An arginine stood on one strand of autophagy-related protein 101 from Xylariales, offering a binder a positive charge, a long side chain to lean against and backbone groups for hydrogen bonding. Around it, the site combined hydrophobic side chains with scattered charges. All structures and binding outcomes described here were computed, and none was measured.

The target sequence: MAEPRSLSIPQEAANALSTLTEALRSATYKPLLDYEICLEEDIIQNVIPVVNLLPPPAGDVSYPEVRVNVVHFNKPASIPVPPELIAIIVPVHIATGGAKIAGHALEAESYWEITKEEQVEPDFYALLVLFQKP

The starting design, an 86-residue minibinder with three helices: NKPFRNAEELREAIEELIEQAEEIIEEQRRSGERRGLTEEQADYYHEQMKDIAEELKEVKAGEGELRELERLFRKLTGLALEAASV

A model of the two together, with the target as the first chain:
């Protein structure tokens, strides 16, 4: 199925993420395209345990590589997903009620699995997790 | 994302994105072995940026120009996001 898939965040991951929200909102971001990317080492290292609490895409598959970005989507943007990857977008703070992924309004404690280029509407902060397909 | 109105705008966007990506690759190299890119990975991404810059110069004006520029832009965007990842 090529359509975006909405998933419920596990309670343990949600709890861990909630302890990081203020730090993620106040971090320094560098522009890249229509996004802002956080390159602060301490922030990234604290986010990795949260990612490890998420179920992998297609649950019984072993993924050889997993990478993480911390992103501020502060304007309309497109997220490319090359065919060798699966992307997970985990909202961590929804700054405005108009925020969307693939045309769907963002909801608390939900995250998205996407396998092709999708559009986002601002304003929100998210983890962008990239799984390399085996 | 917002559509580019013409090839000139897209060429400028590609050049700007290459510059932004090069800065990120170097910052990730300096963060080094603990969180970012190894020297080999950084060299790989720099080479990819150089190859895209060379391809950009080979895209001729006229029919198909916008399509080729859009292809390079998507390739570059994907590589830049990879290079920015941990």
């Amino acid at each position: 199925m090529a359509e975006p898939r909405s998933l419920s965040i596990p309670q343990e991951a949600a709890n861990a993420l909630s302890t990081l929200t203020e730090a993620l909102r106040s971090a320094t971001y560098k522009p890249l395209l229509d996004y802002e990317i956080c390159l602060e080492e301490d922030i990234i290292q604290n986010v990795i345990p949260v990612v490890n609490l998420l179920p992998p895409p297609a649950g019984d598959v072993s993924y050889p590589e997993v990478r993480v970005n911390v992103v501020h989507f502060n304007k309309p943007a497109s997220i490319p997903v090359p065919p060798e990857l699966i992307a997970i977008i985990v909202p961590v703070h929804i700054a405005t009620g108009g925020a969307k992924i693939a045309g769907h309004a963002l909801e608390a404690e939900s995250y998205w699995e996407i396998t092709k280029e999708e559009q986002v509407e601002p304003d929100f902060y998210a983890l962008l997790v990239l799984f390399q397909k085996p | 994302n917002k559509p580019f109105r013409n090839a000139e705008e897209l060429r400028e966007a590609i050049e700007e994105l290459i510059e932004q990506a090069e800065e990120i690759i170097e910052e990730q190299r300096r963060s080094g072995e603990r969180r970012g890119l190894t020297e080999e990975q950084a060299d790989y991404y720099h080479e990819q940026m150089k190859d895209i810059a060379e391809e950009l110069k080979e895209v001729k004006a006229g029919e198909g120009e916008l399509r080729e520029l859009e292809r390079l832009f998507r390739k570059l965007t994907g590589l830049a996001l990879e290079a920015a990842s941990v």

At the outset, binder L17, Q20, I24, F73, T77 and A80 gathered around target L32 and L33. Binder L81 lay against target Y35 and P80, while binder E82, S85 and V86 ran beside the strand carrying that arginine, target R67. Each mutant was built on the running best and compared with it. Swaps always refer to binder positions.

The first mutant combined N1R and E33L, and predicted affinity rose sharply. At the binder's N-terminus, asparagine had rested on target A77 and S78. Arginine instead formed a salt bridge with target D34, keeping a backbone hydrogen bond to target Q119. In a binder loop, E33 had made no lasting contact, whereas leucine settled against target E41 and I44. A complementary charge and added hydrophobic contact could both have helped, and both swaps entered the running best.

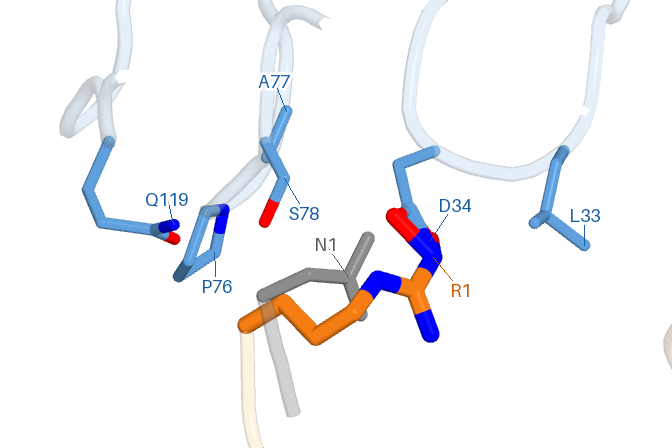
N1R near target D34, A77, S78 and Q119, with the old side chain gray, the new one orange and target residues blue. Here and below, any dashes link polar atoms that lie close in one sampled model; a bond that most other predictions lack is treated as absent in the text.

With A13E and Q20E in helix 1, the modelled interaction became much weaker. Position 13 stayed off the target. Binder Q20 had touched target P31 and L32 and hydrogen-bonded to the backbone of target L33, but glutamate only grazed this patch, and binder L17, F73 and A80 lost hydrophobic contacts there too. Glutamate lacks glutamine's amide donor and is costly to bury, a plausible explanation, although A13E may have contributed.

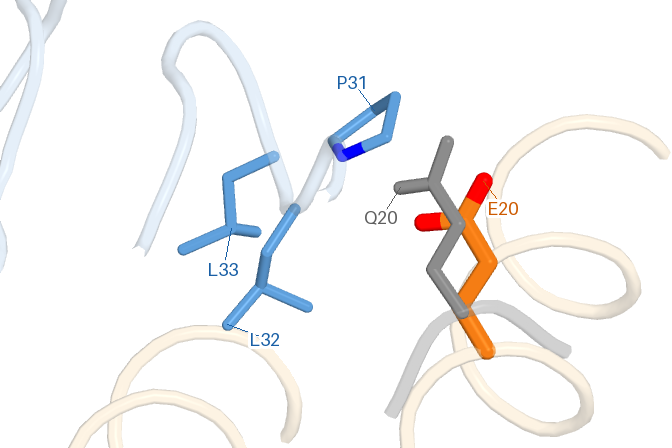
Q20E beside target P31, L32 and L33.

E82D, near the end of helix 3, was expected to reduce affinity. Aspartate kept the backbone hydrogen bond to target R67 and even added a salt bridge with it. However, the shorter side chain gave up glutamate's contact with target L85, and binder L81 parted from target L130. The lost packing apparently outweighed the new charge pair.

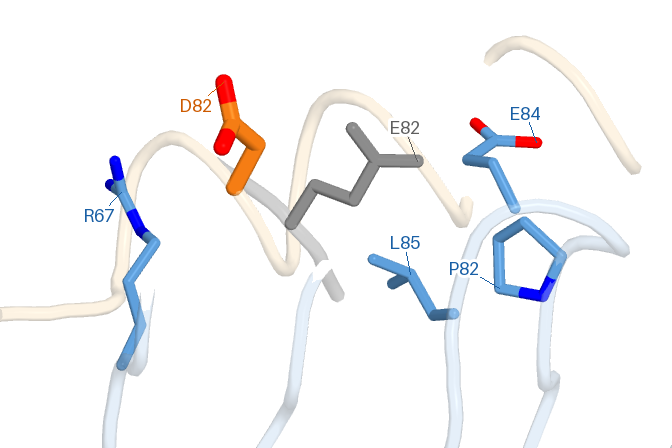
E82D among target R67, P82, E84 and L85.

The mutant carrying A21F and L37W was predicted to bind more weakly. Binder A21 in helix 1 had brushed target L32, and binder L37 in a loop had brushed target R67. Neither aromatic replacement found a steady partner, while binder L33 lost touch with target E41. The added bulk may have disturbed neighboring residues without filling any pocket.

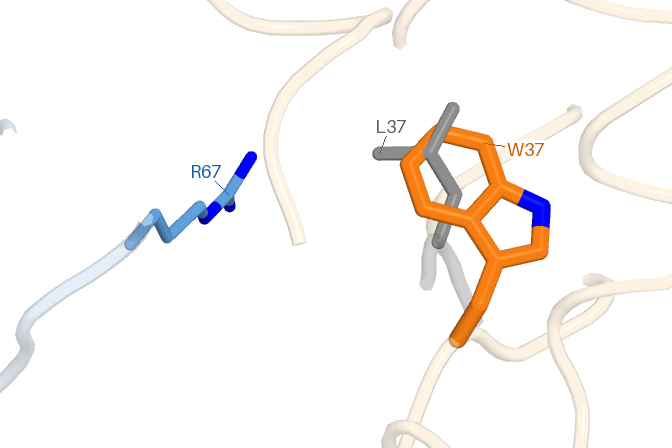
L37W with target R67.

Predicted affinity fell steeply with R1K and R35L. Lysine preserved the salt bridge to target D34 but lost the backbone hydrogen bond to target Q119. In the binder's loop, leucine exchanged arginine's contact with target I48 for contacts with target E41, I44 and Q45, and binder S85 lost its hydrogen bonds to target R67. The blame could not be divided, but keeping a positive charge at position 1 did not protect this mutant.

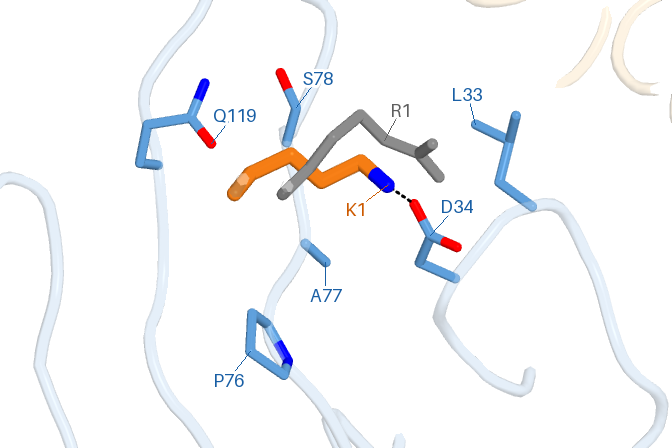
R1K near target D34 and Q119.

R1Q alone made the modelled interaction far weaker. Neutral glutamine held neither target D34 nor Q119, and binder L17, F73 and A80 also lost contacts with target L32 and L33. This suggested that, in this pose, arginine secured the N-terminus and helped keep the neighboring hydrophobic patch seated.

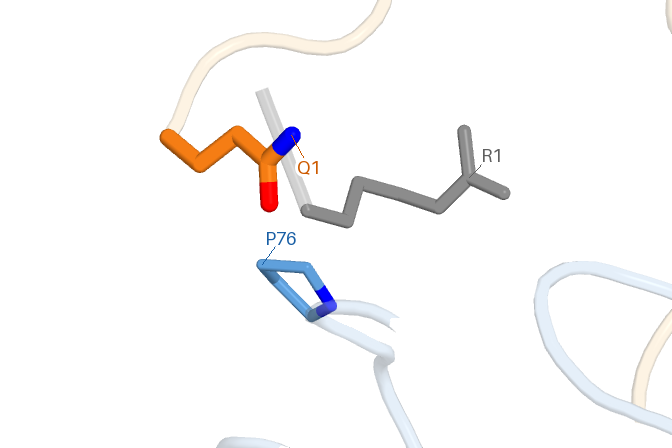
R1Q near target P76, with the old binder laid onto the new pose.

Y45W, in helix 2, left predicted affinity essentially unchanged. In the running best, tyrosine only skimmed target R67, and tryptophan made no steady contact. A few contacts elsewhere slipped, but this ring seemed to contribute little, and the swap was not kept.

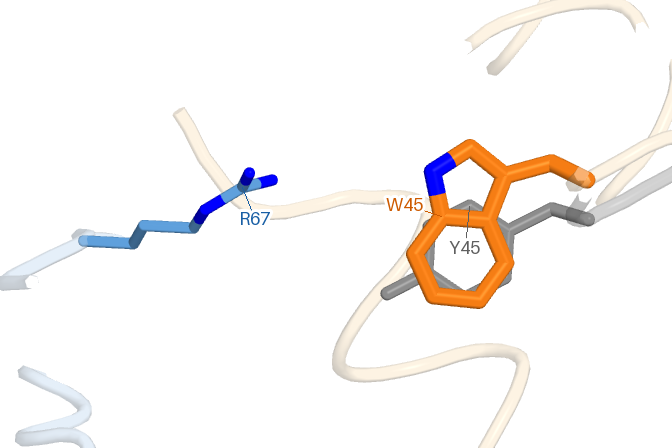
Y45W with target R67.

R74N, in helix 3, was expected to lower affinity. Arginine had formed a salt bridge with target E117, whereas the short, neutral asparagine scarcely reached target E117 or P80. Losing both reach and charge was the likely cause.

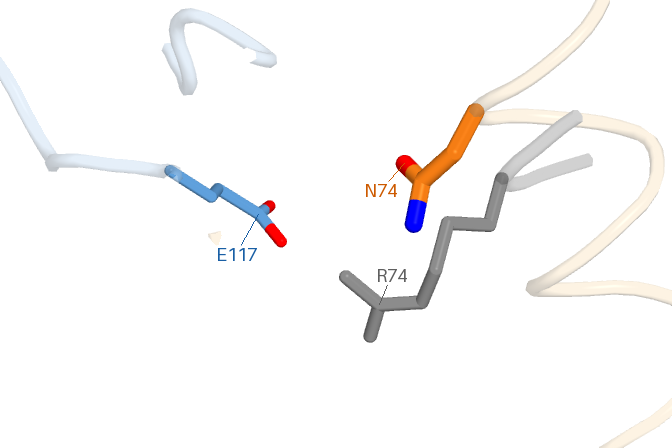
R74N with target E117.

Pairing R1K with L33E weakened the modelled interaction. This time lysine held target Q119 but not D34, so in neither mutant did it reproduce arginine's full set of contacts. The restored glutamate at binder position 33 lost target I44 and only grazed target E41, a like charge. Either swap could have accounted for the decline.

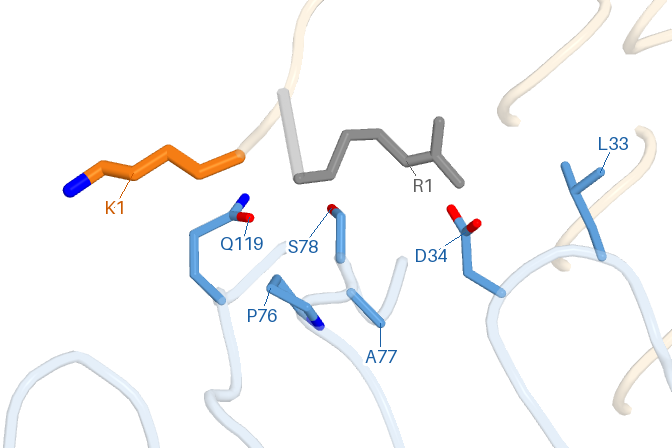
R1K with target D34, A77, S78 and Q119.

For Q20L with A84G, predicted affinity fell. Leucine lay against target L32 and L33 but could not supply glutamine's hydrogen bond to the target backbone. At the end of helix 3, glycine removed a methyl group that had lightly touched target L32, I37, L39 and N69, and it may also have loosened the helix. Both replacements of binder Q20 lost the same hydrogen bond, hinting that it mattered, though neither was tested alone.

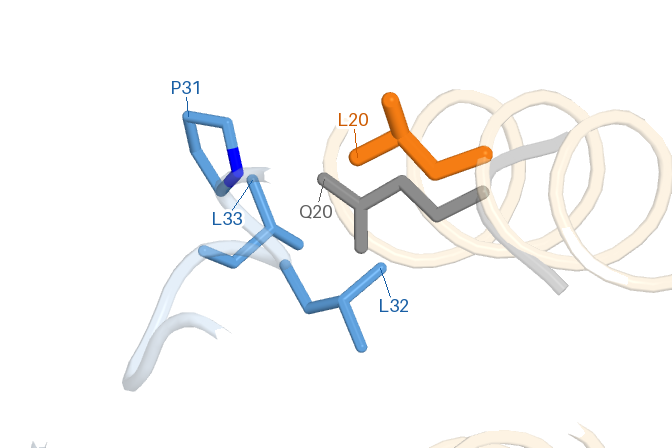
Q20L beside target P31, L32 and L33.

A mutant with L17N and F73K was predicted to bind less tightly. Both original side chains, in helices 1 and 3, had covered target L33. Asparagine gained a hydrogen bond to that residue's backbone but let go of target L32. Lysine formed a salt bridge with target D34, while binder R1 lost its hold on target D34 and Q119. The lysine may simply have taken over arginine's partner, at the price of hydrophobic cover.

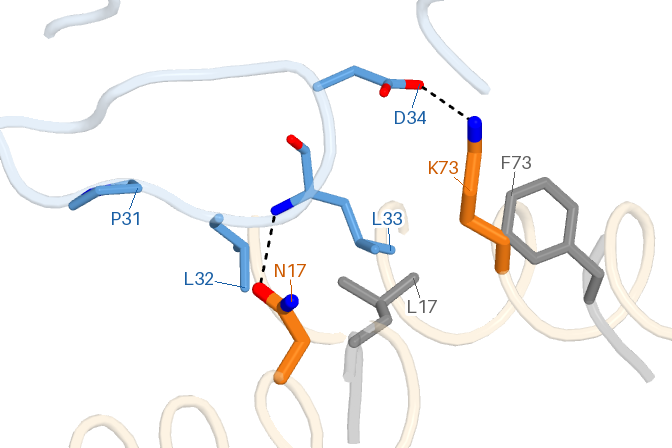
L17N and F73K around target P31, L32, L33 and D34.

I24L together with S85D was expected to reduce affinity greatly. Binder I24 in helix 1 had nestled against target L32, I37 and L39, and binder S85 in the tail had hydrogen-bonded to target R67 and N69. The mutant could not be placed on the target with confidence, so its contacts were unreadable. A changed hydrophobic shape or a charge beside the strand might have been responsible.

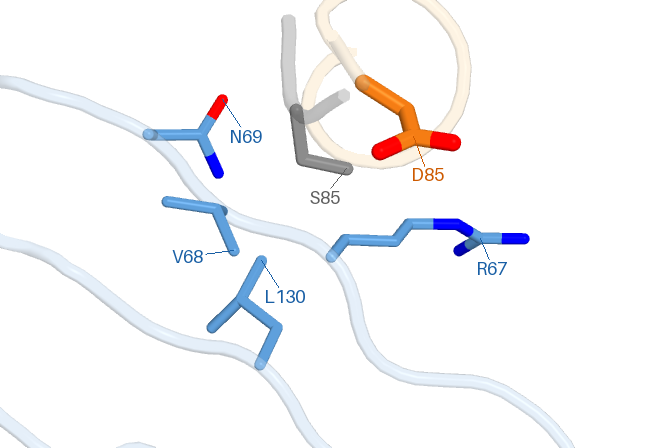
S85D near target R67, V68, N69 and L130.

A42V, in helix 2, strengthened the modelled interaction and joined the running best. Neither alanine nor valine touched the target steadily. Binder A84 gained contact with target I37 and binder S85 lost a backbone hydrogen bond to target R67, which left the improvement without a clear explanation.

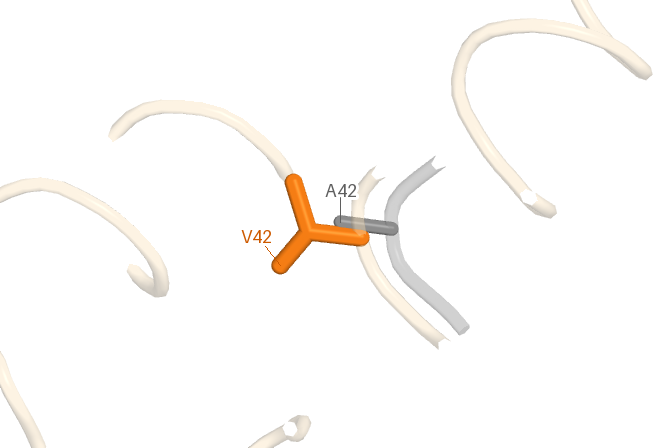
A42V, with no target residue close enough to draw.

Predicted affinity dropped with T77I in helix 3. Threonine had fitted against target L33 and P80. Isoleucine kept target P80 but traded target L33 for Y35, and binder I24 and A84 both lost target I37. The larger side chain perhaps nudged the helices out of register.

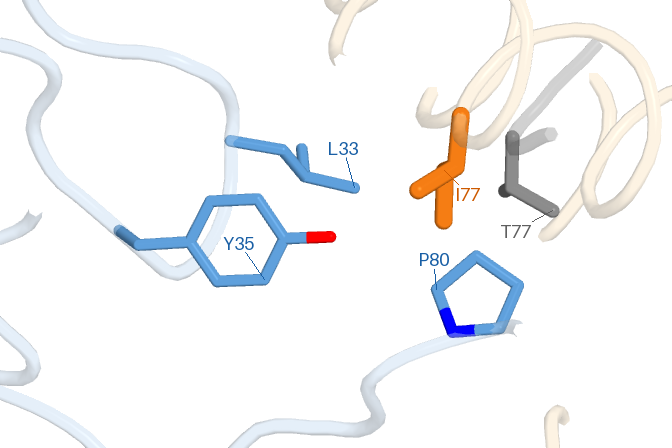
T77I among target L33, Y35 and P80.

The smaller swap T77A was also expected to reduce affinity. Alanine retained target P80 but did not reach target L33, and binder A84 again lost target I37. Since a larger and a smaller residue both forfeited target L33, threonine's size and shape seemed to suit this spot.

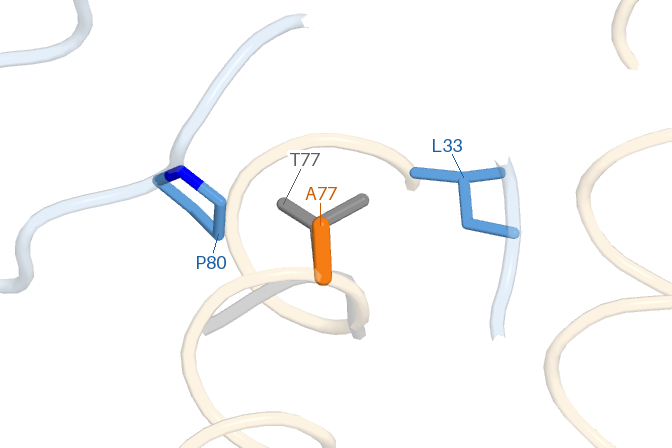
T77A with target L33 and P80.

With G64E and K75Y, both in helix 3, the binder was predicted to bind more tightly, and both swaps were carried forward. Neither position contacted the target steadily before or after. Elsewhere, binder R1, E16 and R74 gained packing contacts while binder L81 lost some. Replacing glycine may have steadied the helix, but the contacts did not explain the gain or show which swap produced it.

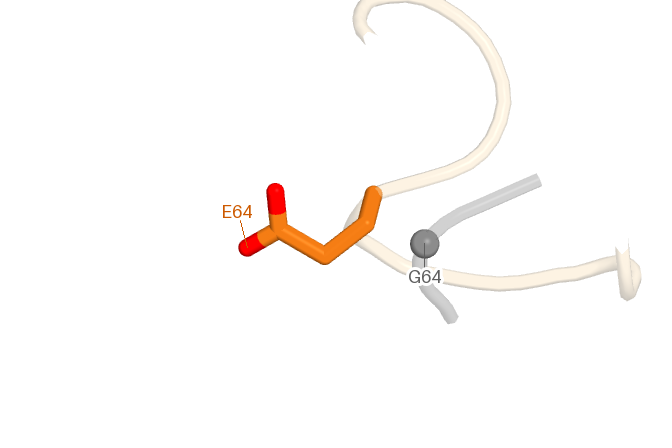
G64E, with no target residue near enough to draw.

E22K, in helix 1, raised predicted affinity and became part of the running best. Position 22 had no steady target contact with either charge, yet the binder shifted its pose. Binder Q28 now hydrogen-bonded to target R67 and binder R29 formed a salt bridge with target E65, while binder R1 released target A77 and Q119. The benefit probably came through this rearrangement, though why the charge reversal prompted it was unclear.

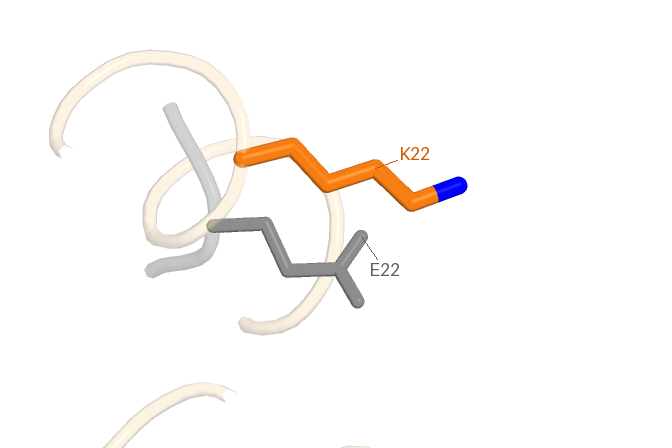
E22K, with the old binder laid onto the new pose and no target residue close enough to draw.

The reversion Y75K made the modelled interaction much weaker. In the shifted pose, tyrosine had lain against target P82 and P83 and hydrogen-bonded to target E84, and lysine did neither. The pose moved again, restoring binder R1's contacts with target D34 and Q119 but breaking those of binder Q28 and R29. Aromatic rings pack well against prolines, so tyrosine, which had no steady contact when introduced, appeared to have become an anchor.

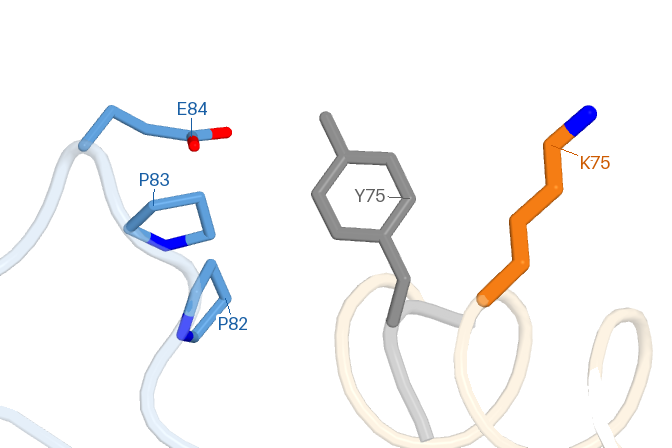
Y75K beside target P82, P83 and E84.

The best design overall carried N1R, E22K, E33L, A42V, G64E and K75Y. It had a confidently modelled interface and was predicted to bind far more tightly than the start.

Its sequence: RKPFRNAEELREAIEELIEQAKEIIEEQRRSGLRRGLTEEQVDYYHEQMKDIAEELKEVKAGEEELRELERLFRYLTGLALEAASV

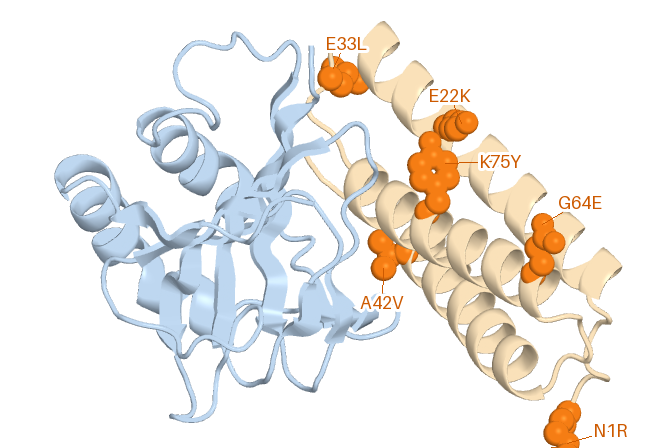
The whole final complex, with the target pale blue, the binder pale orange and side chains that differ from the start as orange spheres.

Taken together, the predictions favored covering the target's hydrophobic patch while pairing with its backbone and nearby charges. In the final pose, binder H46, M49 and F73 covered the patch at target L32 and L33, with H46 supplying the backbone hydrogen bond once made by binder Q20. Binder V42 met target I37 and L39, and binder L81 met target Y35, P80 and L128. Binder E82, S85 and V86 hydrogen-bonded along target R67 to N69. Around the rim, binder R29 paired with target E65, and binder E39 and D43 with target K30, although these positions were never varied.

Single swaps gave the firmest preferences: tyrosine at binder position 75 for target P82 to E84, arginine at 74 for target E117, threonine at 77 beside target P80, and glutamate over aspartate at 82. Arginine at binder position 1 was favored in the earlier pose but made no steady contact in the final one. The predictions argued against shortening side chains that reached a partner and, less firmly because those swaps came in pairs, against putting charges on the leucine patch or adding bulk where no pocket awaited it.